# Substitutions in a nanobody directed at a secreted Streptomyces protein

The surface covered by the binder, on a secreted protein from Streptomyces, combined a loop rich in proline and other nonpolar residues with a neighbouring patch of aliphatic and aromatic side chains. The binder was a nanobody (VHH), numbered here sequentially and not by an antibody scheme. All structures and binding outcomes were computed, and none was measured.

Target sequence: MSAALFPLVASSVPAAALADPVPRWPLRHHGHHHHTAEEITTFLTAFYGEHGPSARDRSQRISQQLKEKQAHSPDADVVLCAQGAPRDIAVGPATVAQAAGVGWATVTTTWDSGATDTFTAYVRLDSRPIALDDVICAG

Starting binder sequence: QLQLVESGGGLVQAGGSLRLSCTASGSVILMGWFRQGPGKEREFVAVILVFSGRTYYVDSVKGRFTISRDNAKNTLYLQMNSLKSEDTAVYYCAAEGIHSTGQQYWGKGTRVTVSS

Here is the predicted structure of the unmutated complex.
């Protein structure tokens, strides 16, 4: 049957052909002890607080890789993507990708100037205790 | 919209080596390679979990192919050694980003031809 020809097949299945038949990443077989989106949101909200994390939390609740990233960036705070403390911080709801083993949330900072900035905070789902794994600053 | 741009494909002799590259335009949490040989279905080749660094390979390429990533350049590599004629395929970079609900993004592919 050529009815599944060109127009009907190509035009009536937009991106589904790329999404549906795509072979799966072979990654979905672990992790009964993974953090939930709610746990990550709660953690990041407490971690960032109003004006940024405490020295204790910077020592105890970030990954070694992020500590090293900070050490290589002495002129900036890589956790806040800034050089000072913001007036306010808002943490958005986290998203979890189980197969990738990571969750993330958008963090918005507000400054005395009235300016706002955003960055993405990442948490590994298997971190124990739950900890900030990386921060990617907006460009 | 996450963009993926592959490069590095070409013609190579059996037993030879080739390195593929794929640069992503934005934040990724998974990156990997699939391939589709002549008359075959698309198959998984290798993947790297960006945050843990864990890698996984299809059995047929283990010991010959190495997936790696340069985080600073947001670039994925596939080092292919000891190439065989059955490795002839279009190689597709694939990734998952952070701005869609688990959507996979694909490059346009780069052709690898292994001659005897």
């Amino acid at each position: 049957m050529s009815a599944a020809l060109f127009p009907l097949v190509a035009s009536s299945v937009p991106a589904a052909a790329l999404a549906d038949p795509v072979p799966r990443w072979p990654l979905r077989h672990h992790g009964h002890h993974h953090h939930t989106a709610e746990e990550i949101t709660t953690f990041l909200t407490a971690f960032y607080g109003e004006h940024g994390p405490s020295a204790r939390d910077r020592s105890q609740r970030i990954s070694q890789q992020l500590k090293e990233k900070q050490a290589h960036s002495p002129d900036a705070d890589v956790v806040l993507c800034a050089q000072g403390a913001p007036r306010d911080i808002a943490v958005g709801p986290a998203t979890v990708a189980q197969a990738a083993g990571v969750g993330w949330a958008t963090v918005t900072t507000t400054w005395d100037s009235g300016a706002t900035d955003t960055f993405t905070a990442y948490v590994r789902l298997d971190s124990r205790p739950i900890a900030l794994d990386d921060v990617i600053c907006a460009g | 919209q996450l963009q993926l741009v592959e490069s590095g494909g070409g013609l190579v002799q059996a037993g030879g080596s080739l390195r593929l590259s794929c640069t992503a335009s934005g934040s990724v949490i998974l990156m990997g390679w699939f391939r589709q040989g002549p008359g075959k279905e698309r198959e998984f080749v290798a993947v790297i979990l960006v945050f843990s660094g864990r890698t996984y390979y299809v059995d047929s390429v283990k010991g010959r192919f190495t997936i790696s990533r340069d985080n600073a350049k947001n670039t994925l590599y596939l080092q292919m050694n000891s190439l065989k004629s059955e490795d002839t395929a279009v190689y597709y970079c694939a990734a998952e980003g952070i701005h869609s609900t688990g959507q996979q993004y694909w490059g346009k592919g780069t052709r690898v031809t292994v001659s005897s």

In the starting model, binder L30, F34, F44, V47 and A94 surrounded target W25, to which binder E96 made a hydrogen bond. Binder I29, F51 and I98 covered the patch containing target V102, W104 and Y122. Each variant was made from, and compared with, the best design so far, called the template.

## 1. G to A at position 32

In terms of predicted binding, G to A at position 32 was a large step backward from the template. Binder G32 had only grazed target W25, and with alanine no reliable complex was obtained. Even a methyl group may have taken space that the tryptophan needed. Glycine was retained.

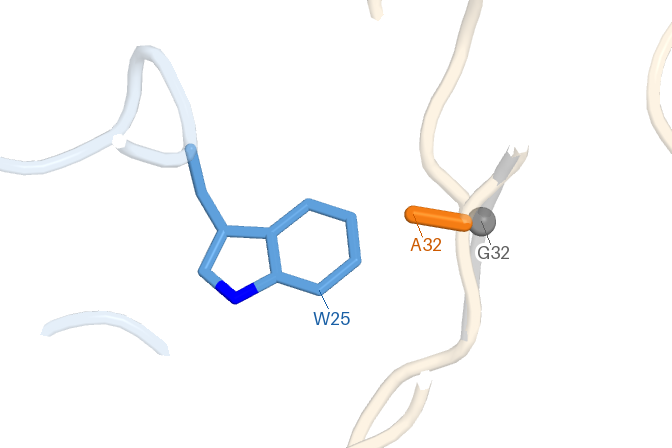
G to A at position 32, laid onto the template's pose beside target W25, with the old side chain in gray, the new one in orange and the target in blue. Dashes in these pictures mark polar contacts in a single prediction; the text follows the consensus of the predictions, so the two can differ.

## 2. G to M at position 97

Given G to M at position 97, the binder was expected to bind far worse. Binder G97 had made marginal contact with target W104, whereas the variant could not be placed with confidence. The binder loop possibly depended on the small size or backbone freedom of glycine, which was kept.

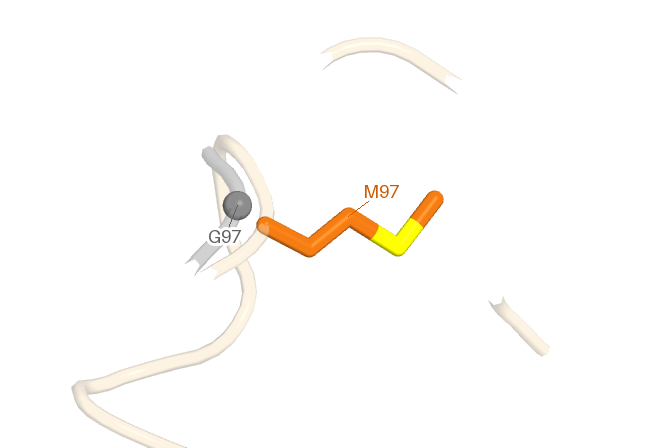
G to M at position 97, with no target residue near enough to be drawn.

## 3. F to T at position 51

F to T at position 51 greatly weakened predicted affinity. The ring of binder F51 had rested against target V102, Y122 and D134, and its replacement left the binding mode uncertain. A short, polar threonine probably could not cover the same valine and tyrosine surface. The template was unchanged.

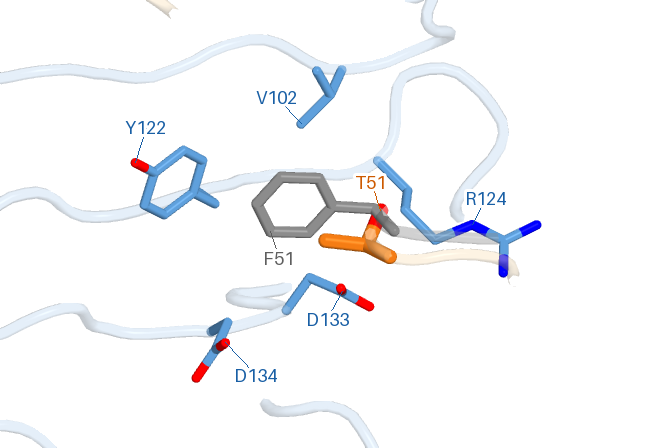
F to T at position 51, laid onto the template's pose, with target V102, Y122, R124, D133 and D134.

## 4. S to N at position 52

When S to N at position 52 was applied, modelled binding fell sharply. Binder S52 had lightly brushed target R124, and the asparagine variant gave no dependable pose. So slight a contact did not explain so large a loss. The substitution was discarded.

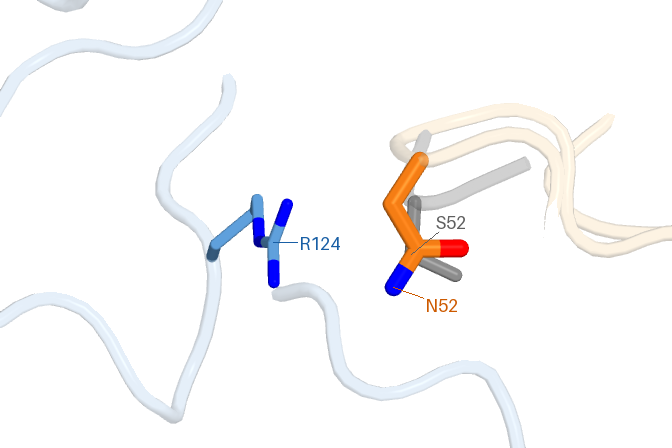
S to N at position 52, superimposed on the template's pose near target R124.

## 5. T to P at position 101

For predicted binding, T to P at position 101 was an improvement over the template. Binder T101 had no persistent target contact, but proline lay against target strand residues T95 and W104, although binder F51 lost contact with target D134. Proline rings pack well on aromatic side chains and also restrict the backbone, and either property could have helped. This variant became the template.

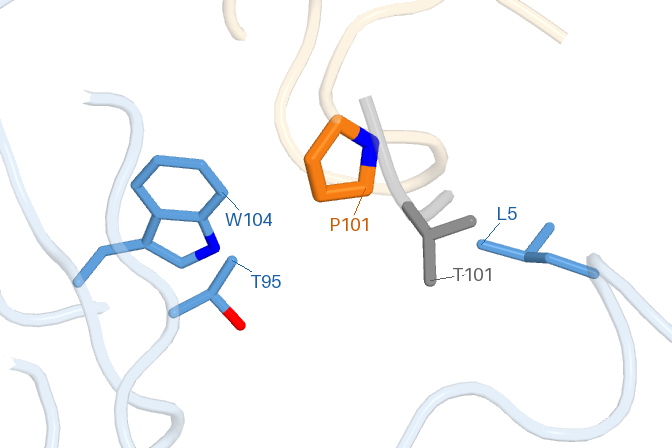
T to P at position 101, with target L5, T95 and W104.

## 6. V to I at position 47

With V to I at position 47, the binder was predicted to bind much less well. Binder V47 had formed part of the wall around target W25, and no convincing complex emerged with isoleucine. Both residues are hydrophobic and branched, so the loss suggested little room for an additional carbon. Valine stayed.

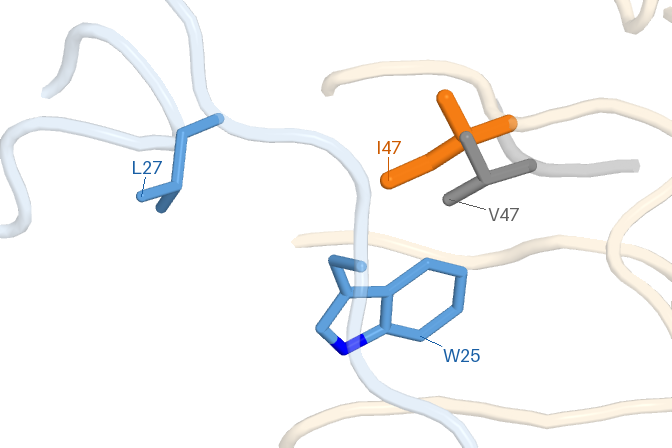
V to I at position 47, with target W25 and L27.

## 7. G to F at position 32

G to F at position 32 severely reduced computed affinity. The glancing contact between binder G32 and target W25 gave way to a complex that could not be modelled reliably. An aromatic ring can stack on tryptophan, but here it more plausibly competed for the same space. The template stood.

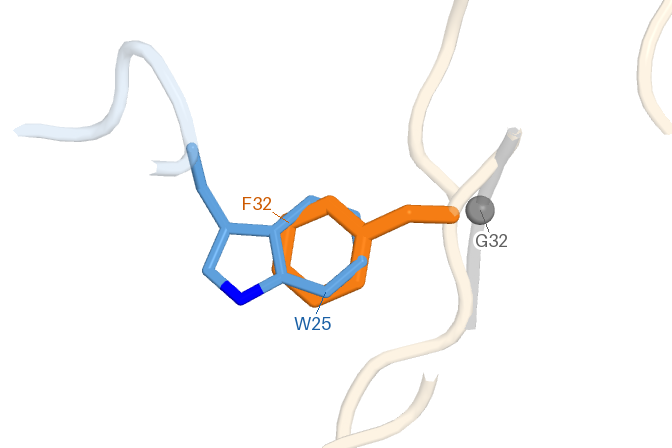
G to F at position 32, laid onto the template's pose beside target W25.

## 8. H to S at position 99

When H to S at position 99 was introduced, predicted binding went up. Neither histidine nor serine made a lasting contact with the target, so the contacts did not explain the gain. An indirect effect on the shape of the binder loop was possible. S99 was carried forward alongside P101 in the new template.

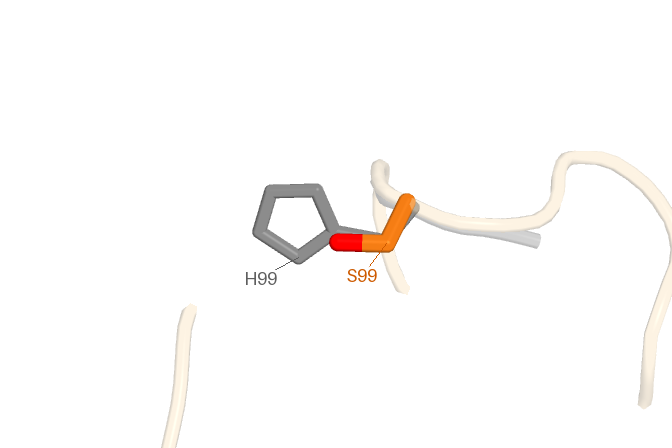
H to S at position 99, with no target residue close enough to be shown.

## 9. S to Q at position 52 and I to P at position 98

In terms of modelled binding, S to Q at position 52 together with I to P at position 98 improved on the template. Where serine had only skimmed target R124, binder Q52 hydrogen-bonded to the backbone of target G101 and lay against target G101, R124 and D126. Glutamine carries its amide one carbon farther out than asparagine, which may have supplied reach that variant 4 lacked.

Binder P98 kept the isoleucine's contact with target W104 but not that with target Y122. Elsewhere, binder Q104 and the backbone of binder G102 gained hydrogen bonds to target R24, suggesting a rearranged loop. Binder P101 lost contact with target T95, as did binder W106 with target V22. Both substitutions entered the template, and neither could be credited alone.

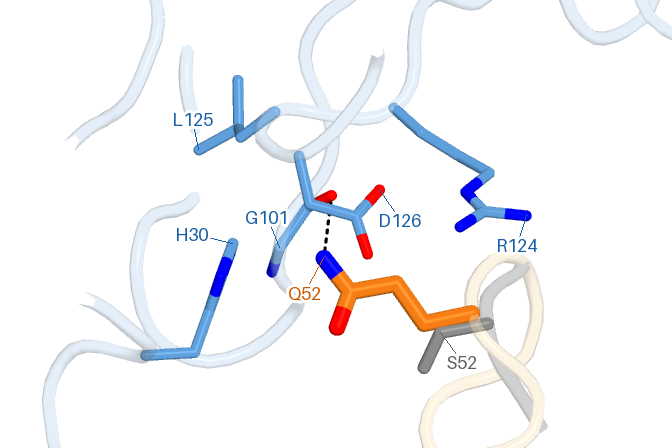
S to Q at position 52, with target H30, G101, R124, L125 and D126.

## 10. G to A at position 32 and E to H at position 96

Given G to A at position 32 and E to H at position 96, the binder was expected to bind far worse. Binder G32 had bordered target W25 and binder E96 had hydrogen-bonded to it, but the variant had no trustworthy pose. Alanine alone had been damaging earlier, so the effect of histidine remained unresolved. Neither was kept.

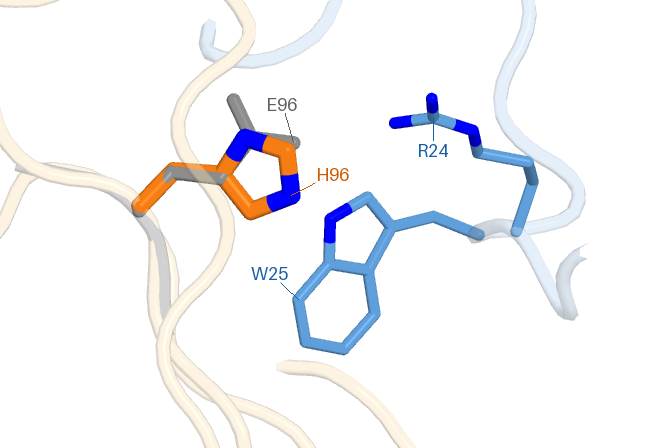
E to H at position 96, laid onto the template's pose, with target R24 and W25.

## 11. G to S at position 102

G to S at position 102 greatly lowered predicted affinity. The backbone hydrogen bond from binder G102 to target R24 was replaced by serine packing against target W104. The binder shifted, separating its L30 and L49 from target L27 and its Q52 from target D126. Glycine may have allowed a backbone conformation that serine disfavoured, and it was retained.

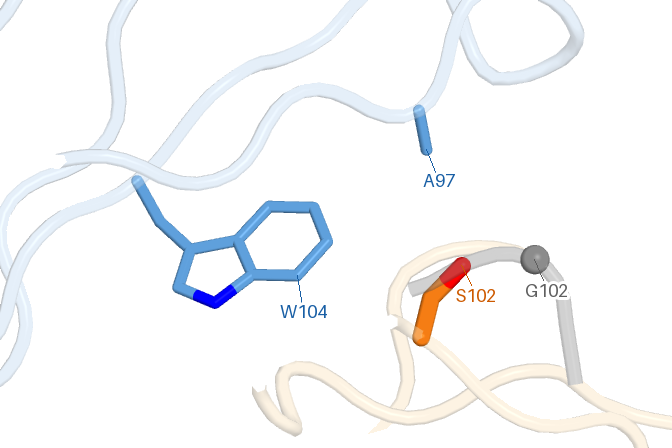
G to S at position 102, with the template laid onto the variant's pose near target A97 and W104.

## 12. P to L at position 101

When P to L at position 101 was applied, computed binding dropped steeply. Binder P101 had rested on target W104, whereas leucine found no stable partner. The pose moved, and binder Q52 and Q104 lost their hydrogen bonds to target G101 and R24, respectively. Binder F34 also left target R24. Since proline outperformed both threonine and leucine, its ring probably mattered more than hydrophobicity alone. The template was unchanged.

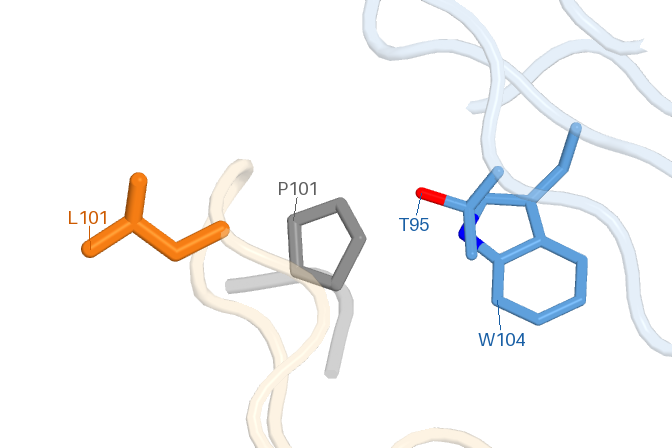
P to L at position 101, with target T95 and W104.

## 13. P to D at position 98

For predicted binding, P to D at position 98 was a major setback. Aspartate still touched target W104, as proline had, but binder Q52 lost its hydrogen bond to target G101 and its contact with target D126. Removing water from a carboxylate beside a tryptophan may have been costly, or the loop may have loosened. Proline stayed.

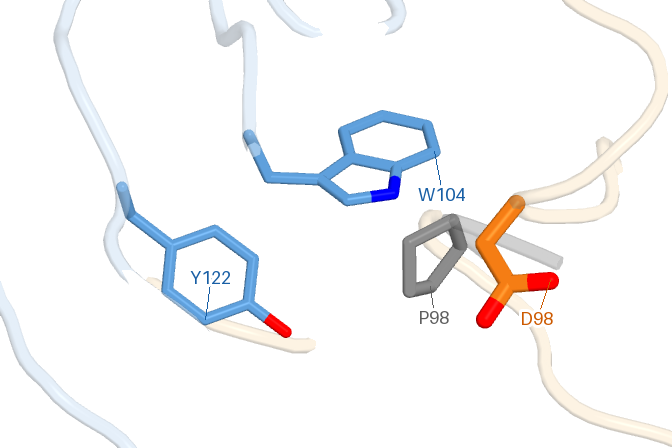
P to D at position 98, with target W104 and Y122.

## 14. E to L at position 96 and Q to W at position 104

With E to L at position 96 and Q to W at position 104, the binder was predicted to bind much worse. Binder E96 had hydrogen-bonded to target W25. Binder Q104 had hydrogen-bonded to target R24 and the backbone of target P23, while lying against target R24 and W25. The variant could not be positioned reliably, plausibly because two hydrophobic replacements dismantled this polar network. Their effects could not be separated, and both were discarded.

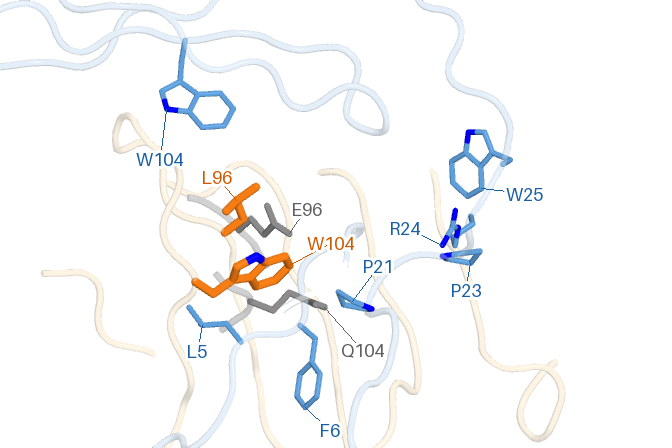
Q to W at position 104 and E to L at position 96, with target residues including P23, R24, W25 and W104.

## 15. G to A at position 32 and A to G at position 95

G to A at position 32 combined with A to G at position 95 strongly weakened modelled affinity. Both original binder residues had lain at the fringe of target W25, and no well-defined complex remained after the exchange. Removing a methyl group at position 95 therefore did not rescue its addition at position 32. The template stood.

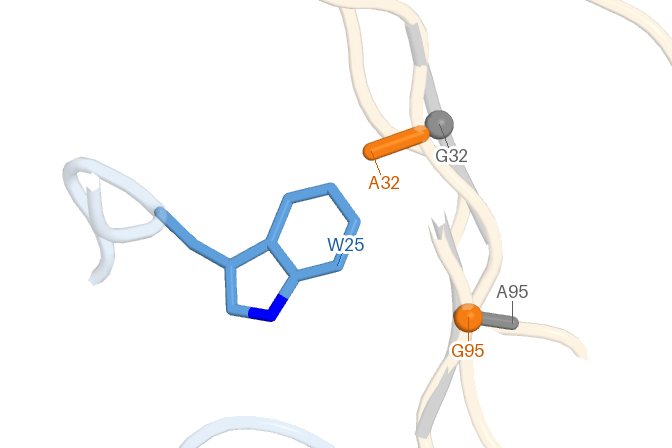
G to A at position 32 and A to G at position 95, laid onto the template's pose beside target W25.

## 16. G to R at position 32

When G to R at position 32 was introduced, predicted binding fell a long way. Binder G32 had just reached target W25, and arginine left the pose unresolved. Small, aromatic and charged replacements had all fared poorly, which pointed to a need for the space or backbone geometry of glycine. The substitution was not kept.

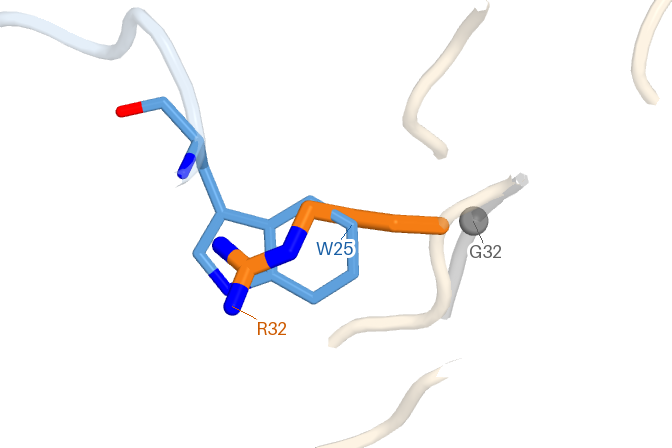
G to R at position 32, superimposed on the template's pose beside target W25.

## 17. E to D at position 96 and P to I at position 98

In terms of computed binding, E to D at position 96 with P to I at position 98 was a large step backward. Binder D96 preserved the hydrogen bond to target W25 and also packed against it, while binder I98 touched target Y122 instead of target W104. However, binder G102 and Q104 lost their hydrogen bonds to target R24, and binder Q52 lost contact with target D126. These contacts had arrived in variant 9, consistent with proline organising the loop, although the shorter acid could also have been responsible. The template was retained.

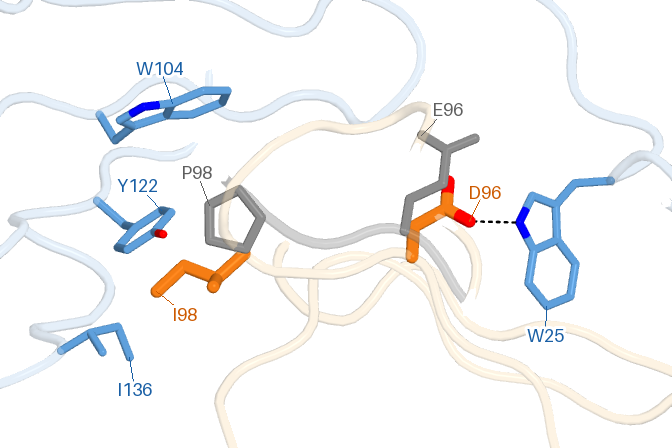
P to I at position 98 and E to D at position 96, with target W25, W104, Y122 and I136.

## The resulting design and the preferences of the target

The best design was variant 9, which carried S to Q at position 52, I to P at position 98, H to S at position 99 and T to P at position 101. It was predicted to bind far better than the starting binder, although its interface was modelled with only moderate confidence.

Final binder sequence: QLQLVESGGGLVQAGGSLRLSCTASGSVILMGWFRQGPGKEREFVAVILVFQGRTYYVDSVKGRFTISRDNAKNTLYLQMNSLKSEDTAVYYCAAEGPSSPGQQYWGKGTRVTVSS

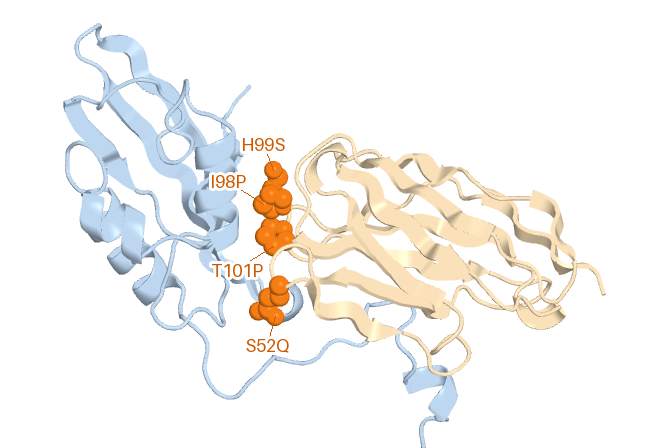
The whole final complex, with the target in pale blue, the binder in pale orange and side chains that differ from the start as orange spheres.

The predictions favoured a close-fitting hydrophobic enclosure for target W25, built from binder L30, F34, F44, V47 and A94, with glycine at position 32 and a hydrogen bond from E96. On the adjacent patch, they favoured aromatic binder F51 against target V102 and Y122, and prolines at binder positions 98 and 101 against target W104. Binder I29, L49 and Y56 supplied further packing but were never varied.

Among polar contacts, the favoured design had binder Q52 reaching the backbone of target G101, and binder G102 and Q104 engaging target R24. Serine was preferred to histidine at binder position 99. Support for binder Q52, E96 and Q104 came only from paired substitutions and contacts, and was therefore less direct.

The predictions argued against any side chain at binder position 32, extra bulk at 47, 97 or 102, threonine at 51 and asparagine at 52. They also disfavoured the tested replacements of either proline, each of which was accompanied by lost hydrogen bonds elsewhere in the interface.